# Interface mutations in a minibinder against a Bacillales 8-oxo-dGTP diphosphatase

The starting design was a 90-residue minibinder modelled against an 8-oxo-dGTP diphosphatase from Bacillales. All structures and binding effects described here were computed, not measured.

Target sequence: MQRVTNCVLVKDGHVLLLKKPRRGWWVAPGGKMEQGESIREACVREYREETGVYLKKPQLKGVFTFVMKRGEEVVSEWMMFTFFAEHFDGENVLQCEEGELAWHPIEQIPTLPMAPGDYHIIDYVIKGTGIMYGTFTYTEEFELLSYRLDPS

Starting binder sequence: MTIDEVIRELTALIDAVEGRLNPEDAEKIRAVRRELAPVAAEGGESRPRKKKLKLVAAKALMTLEPHATPDNKHALYQLLEGHFSPRDFL

Binder helix 3 presented R47, K50 and K54 to a group of target glutamates, and M62 and E65 to target R22. Helix 4 lay against target R70, V75 and E141. The binder's C-terminal tail, F84 to L90, ran past target Q2, W78 and D118 to reach K20, W25 and F142. Each variant carried binder mutations made on the baseline, the best design up to that point.

## Helix 3, helix 4 and the tail

K51R replaced a helix 3 lysine that hydrogen-bonded to the backbone of target E49. With K51R, the modelled complex seemed about as tightly bound, and the baseline was kept. The arginine only grazed target E49 and E97, suggesting that the original hydrogen bond was dispensable, at least while the positive charge remained.

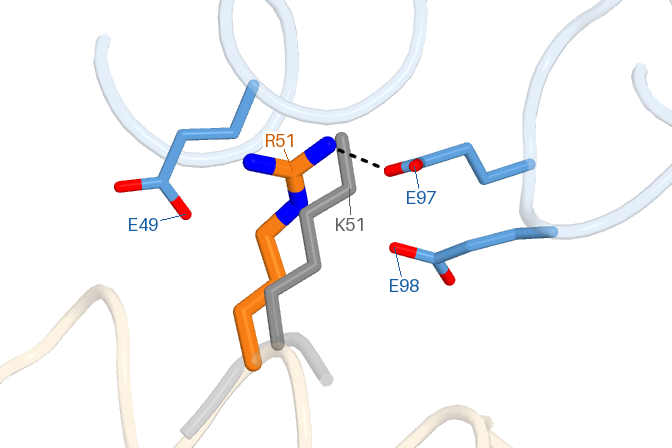
K51R, with the old side chain in gray, the new one in orange and target E49, E97 and E98 in blue. These views use one predicted model apiece and draw its polar contacts as dashes; a bond that most other predictions lack is treated as absent in the text.

Y77R altered a helix 4 tyrosine that hydrogen-bonded to target R22. Our calculations indicated that the mutation was roughly neutral toward complex formation, and it was not retained. The arginine rested against target E140 in a salt bridge, perhaps trading one polar contact for another of similar worth.

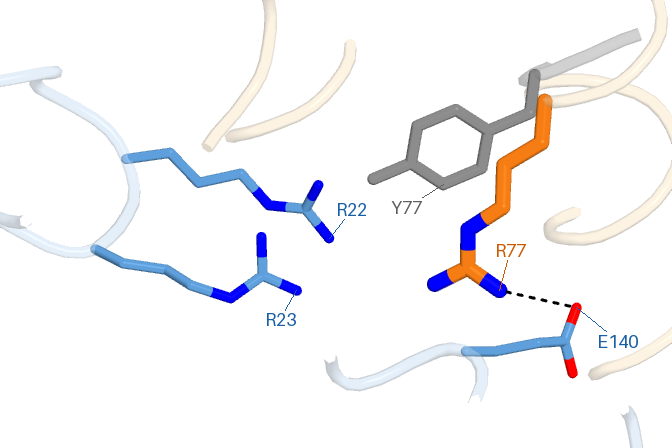
Y77R beside target R22, R23 and E140.

F89D changed a tail residue whose backbone hydrogen-bonded to target R22. This variant was expected to bind far less tightly than the baseline. The aspartate could not be placed reliably, so no contacts explained the result. The aromatic ring may have helped to organize the tail, or the added charge may have disturbed it.

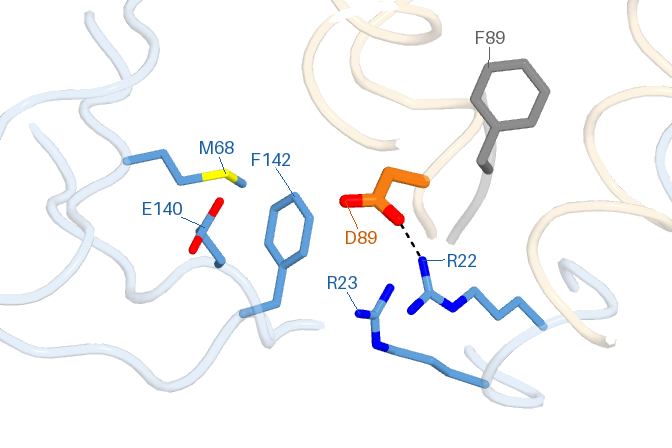
F89D with target R22, R23, M68, E140 and F142.

P70T replaced a helix 4 proline that only brushed target R70. For this variant, the predicted strength of binding persisted, and the baseline stood. The threonine made no consistent target contact, as might be expected at the edge of the interface.

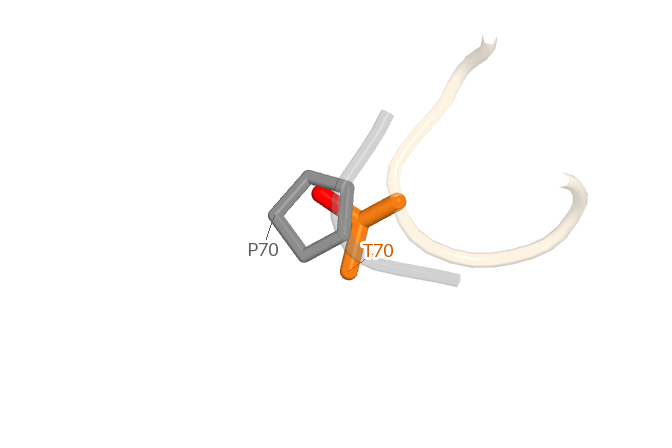
P70T, with no target residue near enough to be drawn.

## The tail near target R22 and W25

K51A/L90E removed both the lysine bonded to target E49 and the terminal leucine, which nestled against target K20, W25 and F142. In the calculations, the pair pushed binding sharply downward. A51 had no stable partner, while E90 kept the backbone hydrogen bond to target R22 but no longer reached F142. Binder K50 also lost its salt bridge to target E34. A carboxylate probably suited the aromatic surface poorly, although this variant could not separate the mutations.

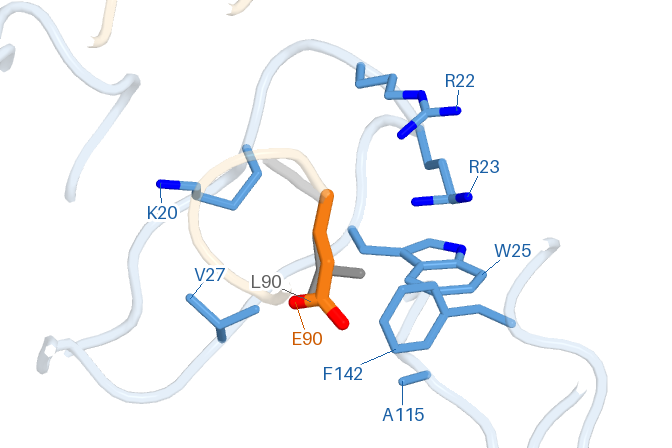
L90E among target K20, R22, W25, V27 and F142.

F84Q/F89D replaced both tail phenylalanines, whose backbones hydrogen-bonded to target Q2 and R22, respectively. The change seemed to hurt predicted binding severely, and neither new residue had a well-defined position. Because F89D alone had been very damaging, the effect of F84Q remained unknown.

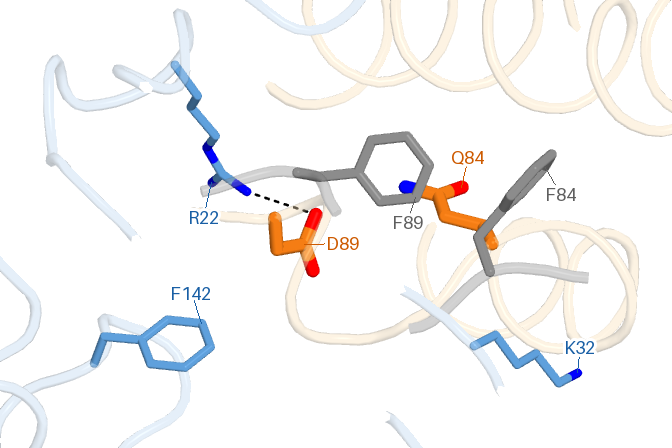
F84Q/F89D with target R22, K32 and F142.

L90E was next made alone, again replacing the leucine against target K20, W25 and F142. With L90E, the modelled complex seemed more loosely bound, and the starting design remained the baseline. The glutamate stayed against target K20 but left both aromatic residues, and binder P86 also lost contact with F142. This supported a preference for a nonpolar side chain here. The larger drop with K51A/L90E suggested that K51A had added a cost in that combination.

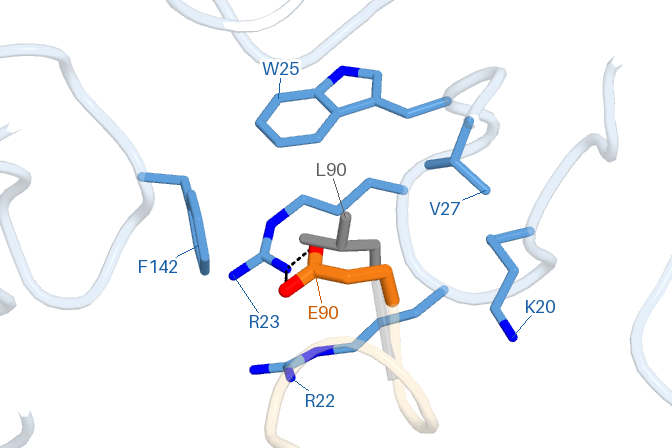
L90E with target K20, R22, R23, W25, V27 and F142.

## The surface around target R70 and W78

H74S/P86A shortened a helix 4 residue lying against target R70 and V75 and replaced a tail proline lying against target W78 and F142. Our calculations indicated that H74S/P86A strongly favored complex formation, and it became the baseline. S74 still touched target R70 and gained a hydrogen bond to E140, while A86 preserved the aromatic contacts. The backbone of binder L90 switched its hydrogen bonding from target R22 to R23, and that of binder H83 bonded to target K32. The new hydroxyl, a tail freed from the proline ring, or both may have been responsible, as neither mutation was tested alone.

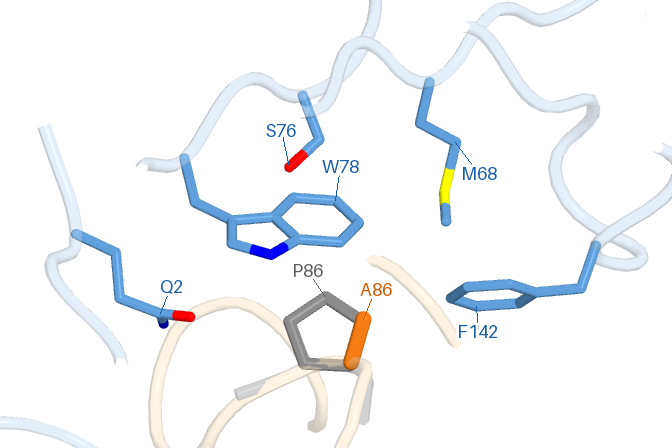
P86A with target Q2, M68, S76, W78 and F142.

E65D/A86Y shortened the helix 3 glutamate paired with target R22 and enlarged the new alanine beside target W78 and F142. This variant was expected to bind much less tightly than the baseline. D65 kept the salt bridge, and Y86 contacted target Q2, S76 and W78 but not F142. Binder L61 lost its packing against target R22, as did binder R87 against target M80. The bulky ring may have displaced the tail, or the shorter acid may have shifted helix 3.

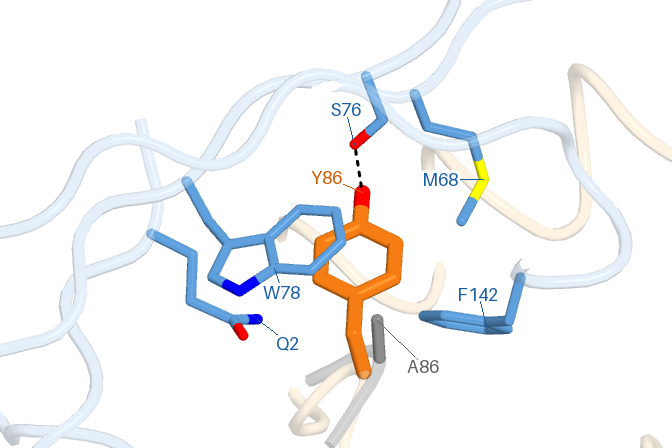
A86Y with target Q2, M68, S76, W78 and F142.

## Salt bridges of helix 3 and the tail

K54E/L90I reversed a helix 3 charge paired with target E98 and reshaped the terminal leucine, which now lay against target W25, V27 and F142. For this variant, the computed strength of binding shrank greatly. E54 lost the salt bridge and sat near target E34, while I90 kept its contacts with W25 and F142 but not V27. Repulsion between the glutamates was a plausible cause, though a poorer fit of the β-branched isoleucine could not be excluded.

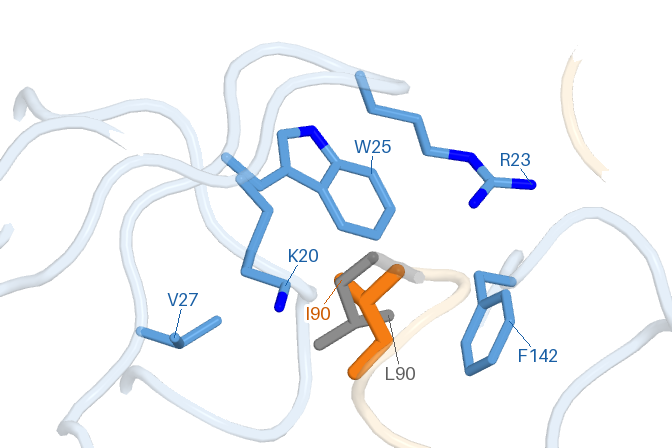
L90I with target K20, R23, W25, V27 and F142.

R47D replaced a helix 3 arginine that formed salt bridges with target E34 and E49 while lying against target R45. In essence, R47D pushed predicted binding steeply downward. No dependable placement emerged for the aspartate. A short acidic side chain would presumably have forfeited the salt bridges and repelled the same glutamates.

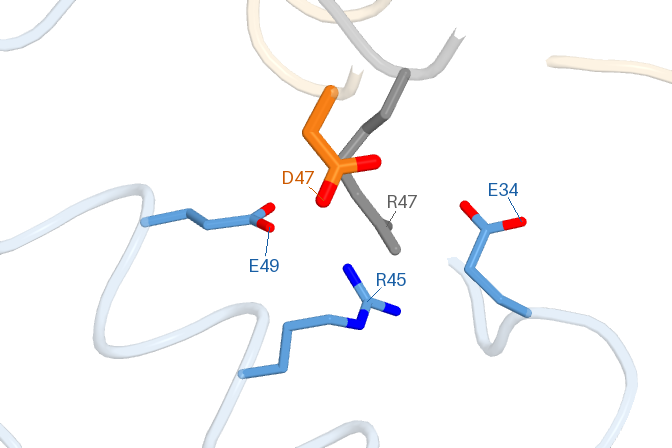
R47D beside target E34, R45 and E49.

E81N/R87F changed a helix 4 glutamate whose backbone bonded to target Q2, together with a tail arginine that touched target M80 and paired with D118. The change seemed to do little to predicted binding and was not carried forward. N81 kept the backbone bond, and F87 settled against target V4, N6, G30, G31 and M80. This packing may have offset the lost salt bridge, although the individual effects were unresolved.

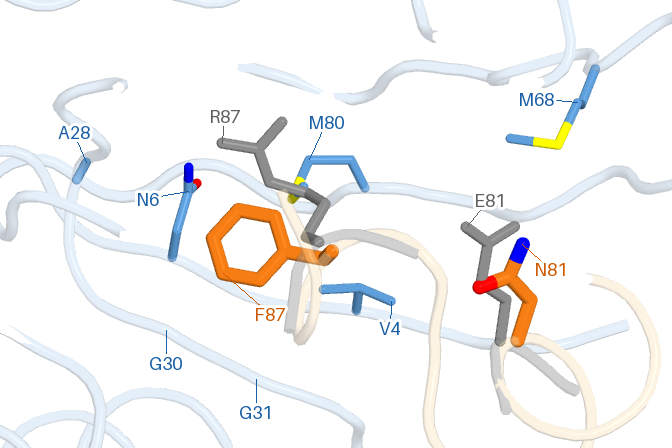
E81N/R87F with target V4, N6, G30, G31 and M80.

## Contacts around target R22 and Q2

L61Y enlarged a helix 3 leucine that rested on target R22. With L61Y, the modelled complex seemed far more loosely bound. The tyrosine made only glancing contact with R22, and binder R87 lost its contacts with target M80 and D118. The ring probably fitted poorly in the leucine's place, with effects that spread to the tail.

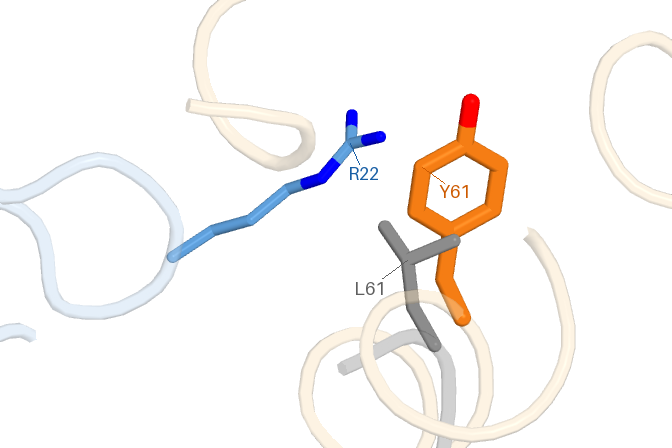
L61Y beside target R22.

S85G removed the side chain of a tail serine in marginal contact with target Q2 and V4. Our calculations indicated that S85G favored complex formation, and it joined H74S/P86A in the baseline. The glycine itself hardly touched the target. However, the backbone of binder A86 gained a hydrogen bond to target Q2, binder R87 met target W78, and binder Y77 met target E141. Some packing was lost, including that of A86 on target F142. Glycine's conformational freedom may have let its neighbors settle more favorably.

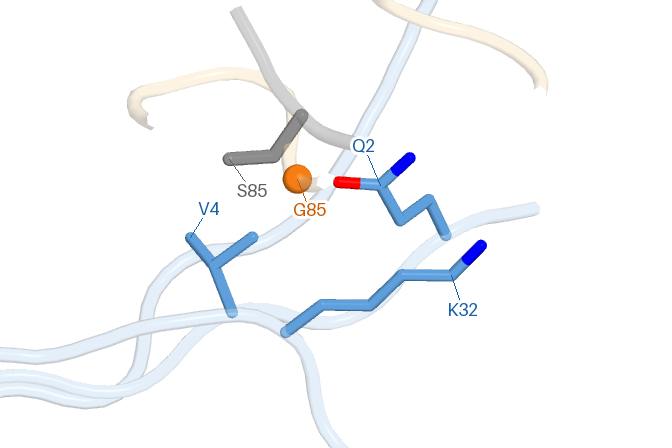
S85G near target Q2, V4 and K32.

E81D shortened the helix 4 glutamate, which now hydrogen-bonded to target S76 as well as, through its backbone, to Q2. This variant was expected to bind less tightly than the baseline and was not retained. The aspartate made neither bond. Binder D71 also lost its salt bridge to target R70, and binder S74 its hydrogen bond to target E140, suggesting that helix 4 had shifted. Length alone was an incomplete explanation, since the similarly short asparagine had been tolerated alongside R87F on the earlier baseline.

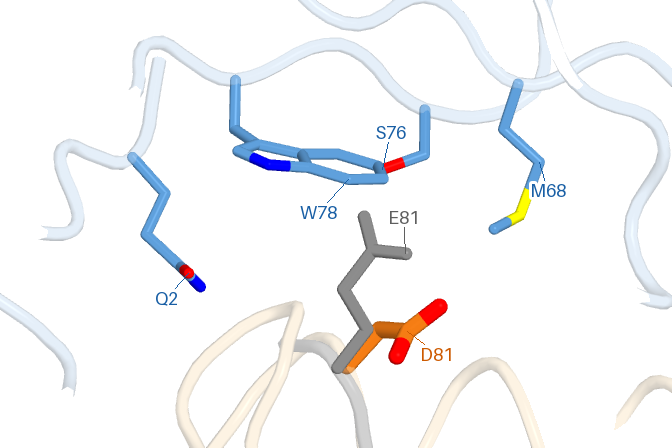
E81D with target Q2, M68, S76 and W78.

## The interface as a whole

The best design carried H74S/S85G/P86A. It had a confidently modelled interface and was predicted to bind far better than the starting design.

Final binder sequence: MTIDEVIRELTALIDAVEGRLNPEDAEKIRAVRRELAPVAAEGGESRPRKKKLKLVAAKALMTLEPHATPDNKSALYQLLEGHFGARDFL

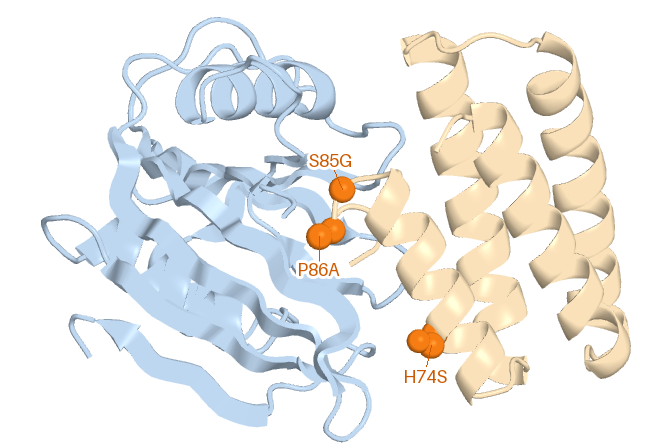
The final complex, with the target in pale blue, the binder in pale orange and side chains that differ from the start as orange spheres.

On binder helix 3, the predictions favored positive residues at 47 and probably 54, facing target E34, E49 and E98, and leucine over tyrosine at 61, against target R22. On helix 4, they favored glutamate over aspartate at 81, and serine at 74 when introduced with alanine at 86. The tail did best with glycine at 85, a small residue at 86 against target W78, phenylalanine at 89, and leucine at 90 on target W25, V27 and F142.

K51R, P70T, Y77R and E81N/R87F were tolerated without predicted gain. The predictions argued against acidic residues at binder positions 47, 89 and 90 and, less certainly, against an acid at 54 or a bulky ring at 86.